# A minibinder against a PIN family toxin

## The starting design

We start with a 78-residue helical minibinder set against a PIN family toxin, the toxin component of a toxin-antitoxin system from Myxococcota. Every structure and binding outcome we discuss is computed, and none is measured.

The target sequence, possibly one domain of the protein: MLVVLDTSVLVAAWRSRLGASFELIRLLRAGRFEIAVSVPLVVEYESALLRNMSPGQRPSHVTAFVDYLCRVAHKQDVFFLWRPVLNDPNDDMVVELAMASRASAIITHNLRDFVPAAGLGVRVLAPAQFLLHLQGR

The starting binder: MELKKLDKKEFKELAKQLGGGSKYQGKKIEKQIEKVFKNKESISLETAIKELAEFFGISPKSVVRRLSWELEDYLKKQ

Backbone model:
Amino acid sequence: MLVVLDTSVLVAAWRSRLGASFELIRLLRAGRFEIAVSVPLVVEYESALLRNMSPGQRPSHVTAFVDYLCRVAHKQDVFFLWRPVLNDPNDDMVVELAMASRASAIITHNLRDFVPAAGLGVRVLAPAQFLLHLQGR
Amino acid sequence: MELKKLDKKEFKELAKQLGGGSKYQGKKIEKQIEKVFKNKESISLETAIKELAEFFGISPKSVVRRLSWELEDYLKKQ
């Protein structure tokens, strides 16, 4: 199953080992699902994680993690120009990626920000909802 | 052998690759281009990488890696 992870999922996983987002990263490493990325999304991932480091974390930990994501992900070129659909250009690029890669869903902690994506036929799930799906719900 | 230099158009094209289409090309990138090229027609590749890294909030090595990704994908599809 191929999905797109919104940046909020990575930030949550980076901040806490106790949530659904961290568990999803563990399952990604175990090969339980696949992700798609684009260059702009990976740039946003690195930028956001660098801004959200905890005191014991170093920039090299962020770059190593982002490099790992790039190594395992489906790398999608995004040439599609959308009219603005959402309030945040970073969210629009997530929707564009999901459509171009034919991903089954966008996974995000910010479901509210992606409500208009449902009108385009793109499923949007919270990390906990996706985790239940992977468990055969 | 001359060192590679970049003009404003080339710098903007690199910013497009890193930022994704028109969503990252607002007034902020144009202001950055004006600042970077103040009294200059071109800049070194090293300076361009540094400026892009600062603008996007990532490391200079990541700028190089992500730009190289576009080339690798192109070659793979040949």

The binder leans on the target mainly with helix 4. Its Trp69 lies across the target's Val37, Ser38, Val39, Val42 and Lys75, while its Leu18, Phe56, Ile58 and Arg66 gather around the target's Val43. Polar contacts border this greasy patch: the binder's Ser62 and Arg66 reach Glu46, and its Arg65 and Arg66 pair with Asp67. Farther along, the binder's Glu70, Asp73 and Lys77 sit near the target's Asp77.

Mutations are always in the binder, and each mutant is built on the running best and compared with it.

## Helix 4 and the target's valines

We begin with arginine 66 to aspartate, and the prediction for binding is strongly unfavorable. The arginine lies against the target's Val43 and forms salt bridges with Glu46 and Asp67. The mutant cannot be placed reliably, so we have no new contacts to read, but a short acidic side chain would plausibly lose the packing and repel both carboxylates. We keep the starting design.

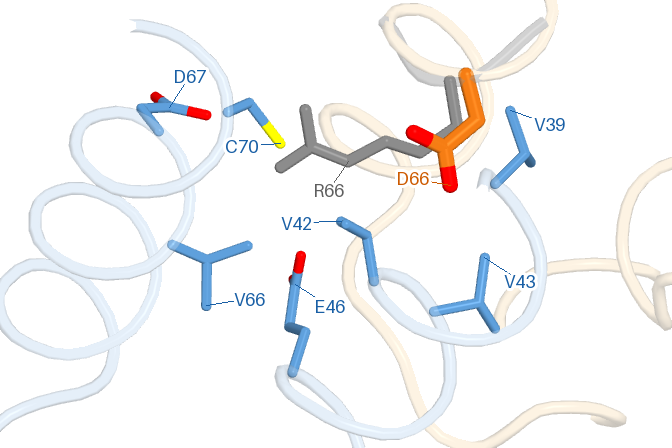
Arginine 66 to aspartate, laid onto the earlier pose near the target's Val43, Glu46 and Asp67, with the old side chain gray, the new one orange and target residues blue. Here and below, any dashes link polar atoms that lie close in one sampled model; the text goes by what most predictions agree on, which may be fewer bonds.

With glutamate 70 to leucine in place, the target is predicted to be engaged better than by the running best. Both side chains touch the target's Val39, but glutamate also brings a negative charge close to Asp77. Leucine probably helps by removing that repulsion and giving the valine a nonpolar partner. We carry it forward.

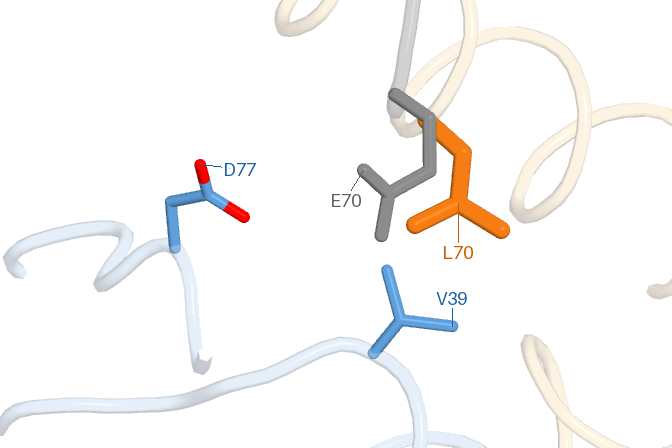
Glutamate 70 to leucine, beside the target's Val39 and Asp77.

Next we evaluate serine 22 to lysine together with arginine 66 to tyrosine, and the computed call is favorable. Loop position 22 merely goes from grazing the target's Pro89 to grazing Asn87. Arginine 66, which by now touches Val42 and pairs with Asp67, gives way to a ring that covers Val42 and Val43 and hydrogen bonds to Glu46. Tyrosine seems well matched to a greasy surface with an acid at its edge, though we cannot separate the two mutations. Both join the running best.

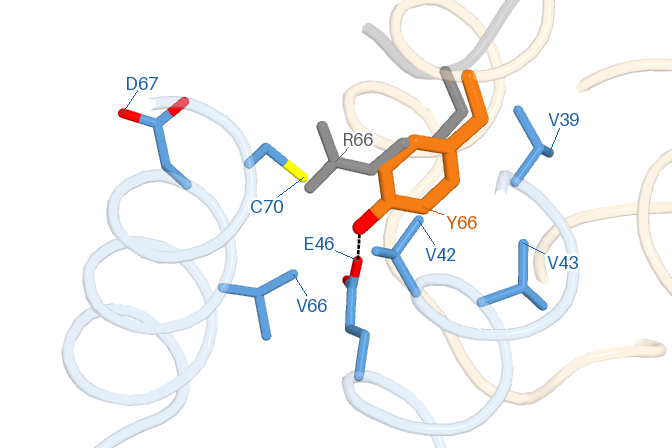
Arginine 66 to tyrosine, among the target's Val42, Val43, Glu46 and Asp67.

For tyrosine 66 to lysine, the predicted effect on binding is strongly unfavorable. The ring that covers the target's valines and bonds to Glu46 is gone, and no dependable binding arrangement emerges. Positive charge alone is evidently insufficient here. Tyrosine and arginine both offer a broad, flat group that can donate hydrogen bonds, which may be what lysine and aspartate lack. Tyr66 stays.

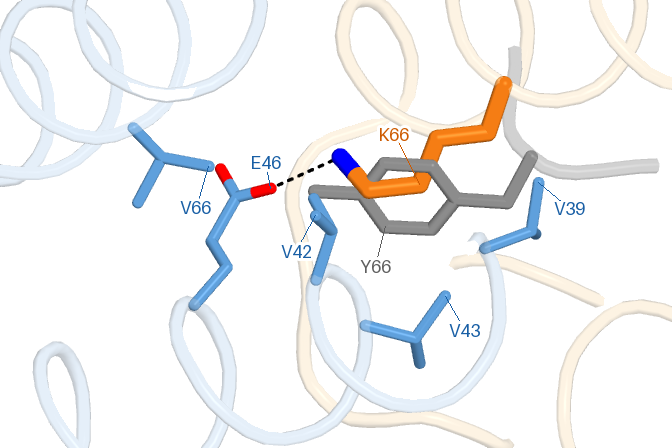
Tyrosine 66 to lysine, with the target's Val42, Val43 and Glu46.

## The binder's loops and their surroundings

With lysine 22 to arginine, serine 62 to threonine and tyrosine 74 to histidine, the modelled engagement is far worse than by the running best. Where lysine only brushes the target's Asn87, arginine contacts Pro89, Asn90, Asp92 and Met93, bonds to the Pro89 backbone and pairs with Glu96. Threonine keeps the hydrogen bond to Glu46 and presses against it, and position 74 has no lasting contact either way.

But the whole binder shifts. Its Tyr24 reaches the target's Pro89, while its Ile58 leaves Val43 and its Ser59 loses a backbone hydrogen bond to Glu46. Peripheral contacts may be coming at the expense of central ones, and we keep none of these mutations.

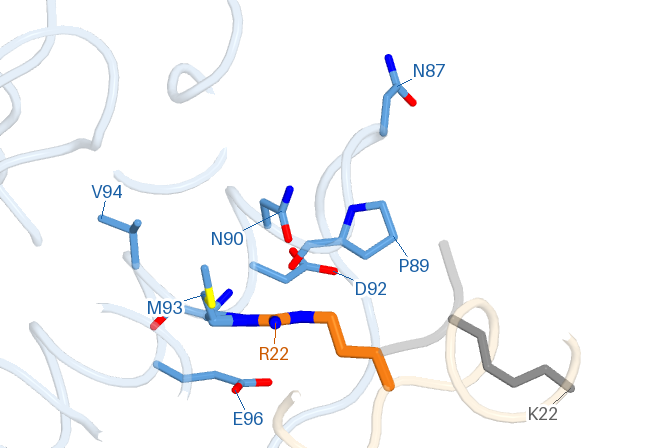
Lysine 22 to arginine, near the target's Pro89, Asn90, Asp92, Met93 and Glu96.

Now we assess alanine 15 to valine, glycine 57 to tyrosine and lysine 77 to alanine, and the predicted verdict is favorable. The binder's positions 15 and 77 have no persistent contact before or after. Glycine 57 only skims the target's Ser47 and Leu50, whereas tyrosine rests on Leu50 and Arg51, both good partners for an aromatic ring. Elsewhere, the binder's Lys22 gains contact and a backbone hydrogen bond with Asp91, and its Ile58 loses Val43. The ring is the likeliest contributor, although it is not tested alone. All three go forward.

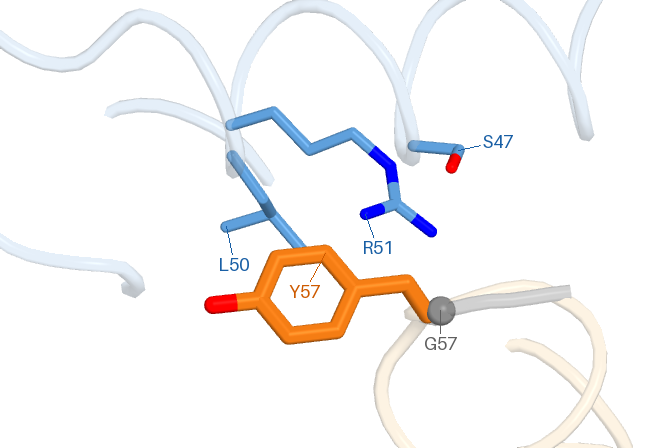
Glycine 57 to tyrosine, beside the target's Ser47, Leu50 and Arg51.

Glutamate 13 to aspartate, isoleucine 58 to valine and aspartate 73 to serine are together predicted to favor binding. Position 13 gives up a salt bridge to the target's Arg83, valine keeps isoleucine's contacts with Glu46 and Ser47, and the binder's Lys22 loses its backbone bond to Asp91. At 73, an acid facing the target's Asp77 becomes a hydroxyl that hydrogen bonds to it. That is chemically sensible, but the gain belongs to the set, which becomes the running best.

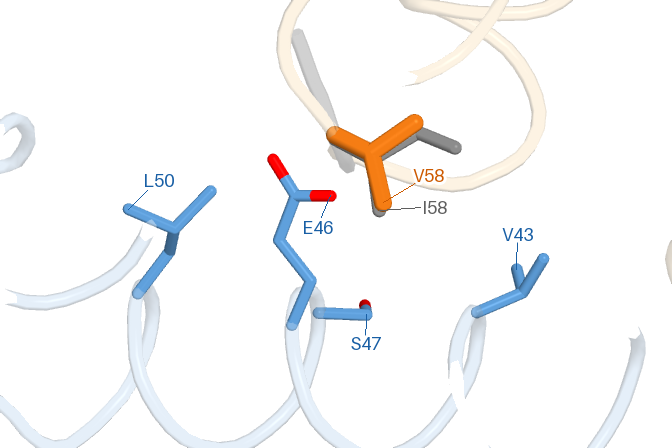
Isoleucine 58 to valine, with the target's Val43, Glu46, Ser47 and Leu50.

## Helix 1 and the contacts at Glu46 and Asp77

With glutamine 17 to isoleucine, valine 58 to isoleucine and serine 73 to aspartate, we expect worse engagement than by the running best. Position 17 goes from brushing the target's Val39 and Pro40 to brushing just Pro40, and position 58 keeps its partners. Aspartate 73 replaces the hydrogen bond to Asp77 with a meeting of like charges, while the binder's Trp69 picks up Cys70. Repulsion is a possible cause, but the mutations are entangled. We set the mutant aside.

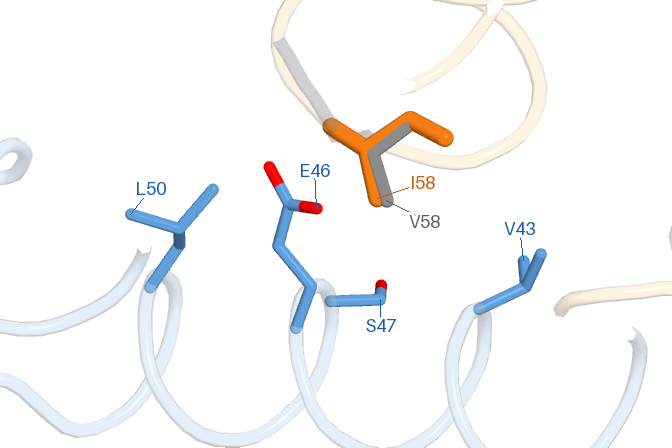
Valine 58 to isoleucine, near the target's Glu46, Ser47 and Leu50.

We evaluate glutamine 17 to isoleucine alone, and the computed call is neutral. This helix 1 side chain exchanges faint contact with the target's Val39 and Pro40 for packing against Trp82. The binder's Arg65 gains Cys70, but its Ser73 loses the hydrogen bond to Asp77. These changes may offset one another, and Gln17 stays.

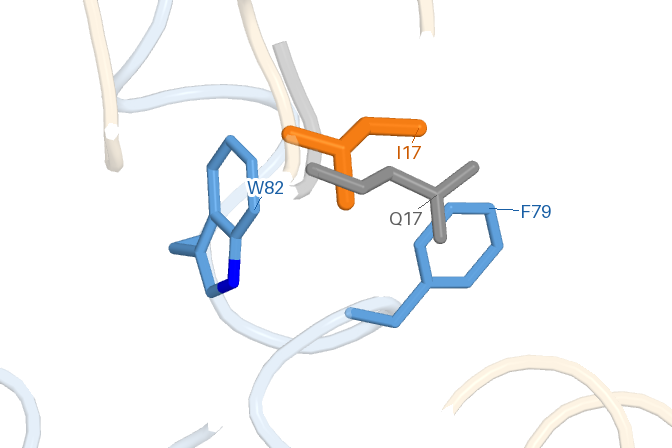
Glutamine 17 to isoleucine, with the target's Phe79 and Trp82.

Valine 58 to isoleucine, by itself, has essentially no predicted effect on binding. Both residues sit against the target's Glu46 and Ser47, so the extra carbon appears to add little. We keep valine.

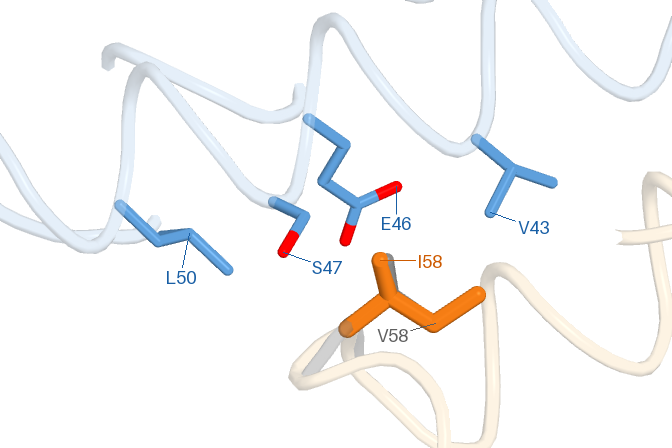
Valine 58 to isoleucine, against the target's Glu46 and Ser47.

With leucine 18 to glutamine, serine 59 to glutamate and serine 62 to proline, predicted engagement is far worse than by the running best. Leu18 touches the target's Val43, and both serines hydrogen bond to Glu46, Ser59 through its backbone as well. The mutant finds no trustworthy placement. Any of the three could be responsible: glutamine makes a greasy contact polar, glutamate brings acid to acid, and proline removes a hydroxyl and may distort helix 4. None is retained.

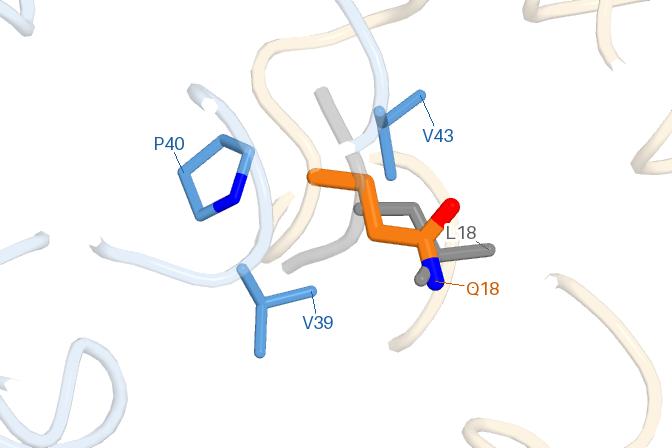
Leucine 18 to glutamine, laid onto the earlier pose beside the target's Val39, Pro40 and Val43.

When we assess glutamine 17 to isoleucine with serine 73 to aspartate, the modelled call is neutral. Isoleucine now settles against the target's Phe79. Aspartate still touches Asp77, with like charges replacing the hydrogen bond. So an acid at 73 can be tolerated, and it cannot alone explain the loss when isoleucine 58 is also present. The contacts leave that difference unexplained, and the running best is unchanged.

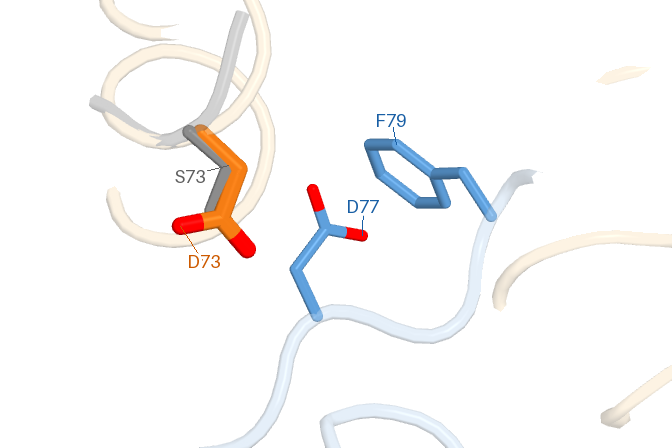
Serine 73 to aspartate, near the target's Asp77 and Phe79.

## The aromatic contacts and their neighbours

For tyrosine 57 to glycine, tyrosine 66 to arginine and serine 73 to aspartate, the binding prediction is strongly unfavorable. Glycine abandons the packing against the target's Leu50 and Arg51, only skimming Ser47 and Leu50. Arginine keeps Val42 and regains the Asp67 salt bridge, but gives up Val43 and Glu46. Aspartate again faces Asp77. Since we have just seen that acid tolerated, suspicion falls on losing one or both rings. We keep the running best.

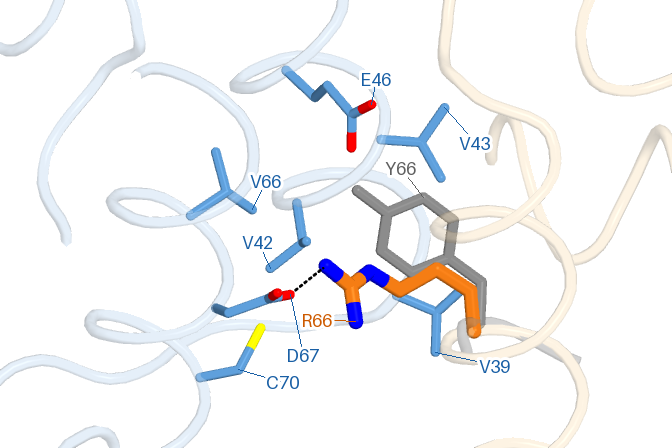
Tyrosine 66 to arginine, among the target's Val42, Val43, Glu46 and Asp67.

With lysine 22 to arginine, tyrosine 57 to glutamine and serine 73 to histidine, computed engagement is worse than by the running best. Position 22 trades a salt bridge with the target's Asp91 for one with Asp92 and touches Pro89. Histidine preserves the hydrogen bond to Asp77. Glutamine, however, scarcely reaches Ser47 and Leu50, so the lost ring contact with Leu50 and Arg51 is a plausible cause, though not an isolated one. This mutant is dropped.

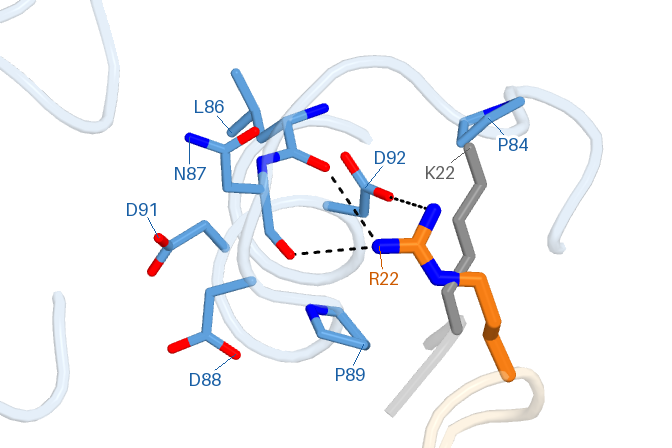
Lysine 22 to arginine, beside the target's Pro89, Asp91 and Asp92.

We evaluate tryptophan 69 to tyrosine, and the predicted call is neutral. The smaller ring retains the target's Val39 and Lys75, lets go of Val37, Ser38 and Val42, and gains Cys70. Either aromatic seems able to serve this patch, and Trp69 stays.

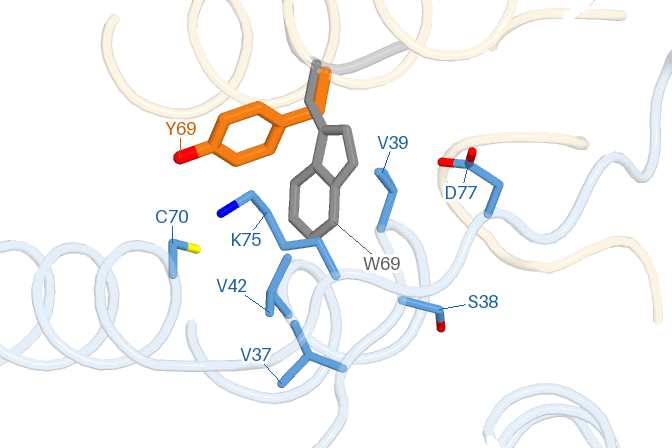
Tryptophan 69 to tyrosine, with the target's Val37, Ser38, Val39, Val42, Cys70 and Lys75.

Glutamine 17 to leucine, valine 58 to proline and arginine 65 to lysine are together predicted to be strongly unfavorable for binding. Beforehand, Gln17 brushes the target's Val39 and Pro40, Val58 rests against Glu46 and Ser47, and Arg65 pairs with Asp67. Afterwards, there is no reliable complex to inspect. Proline might reshape the loop, or lysine might hold Asp67 less well, but we cannot assign the cause. We keep none of them.

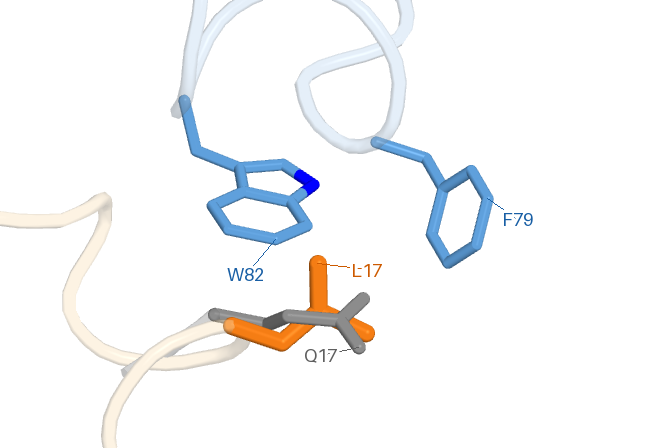
Glutamine 17 to leucine, laid onto the earlier pose with the target's Phe79 and Trp82.

## The whole interface

The best design overall is the mutant that introduces Asp13, Val58 and Ser73, and it inherits Val15, Lys22, Tyr57, Tyr66, Leu70 and Ala77. It is predicted to bind far better than the starting design, with a confidently modelled interface.

Its sequence: MELKKLDKKEFKDLVKQLGGGKKYQGKKIEKQIEKVFKNKESISLETAIKELAEFFYVSPKSVVRYLSWLLESYLKAQ

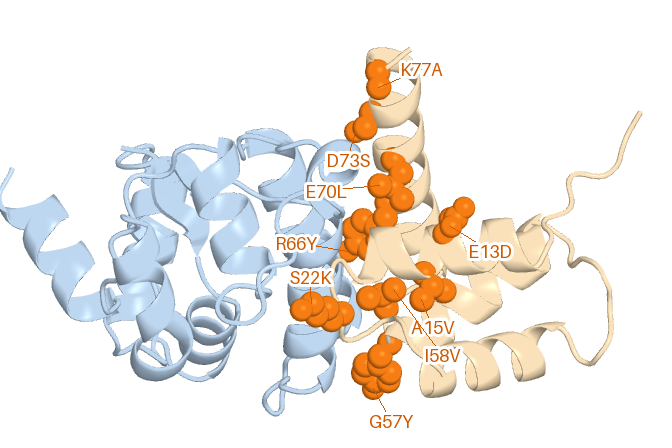
The final complex, with the target pale blue, the binder pale orange and side chains that differ from the start shown as orange spheres.

So what does this target want? The predictions favor nonpolar cover for its Val39, Val42 and Val43, supplied by the binder's Leu18, Phe56 and Leu70, a tyrosine at 66, and either tryptophan or tyrosine at 69. They also favor designs with a tyrosine at 57, against the target's Leu50 and Arg51, and accept valine or isoleucine at 58.

For the target's acids, the favored design offers hydroxyls from Ser59, Ser62 and Tyr66 to Glu46, and Arg65 to Asp67. Its Lys22 pairs with Asp91 and its Ser73 bonds to Asp77, though that last bond appears dispensable.

The predictions argue against aspartate or lysine at binder position 66 and glutamate at 70. More tentatively, since these come only in combinations, they discourage proline at 58 or 62, arginine at 22, losing the ring at 57, and peripheral contacts that pull the binder away from the target's Val43 and Glu46.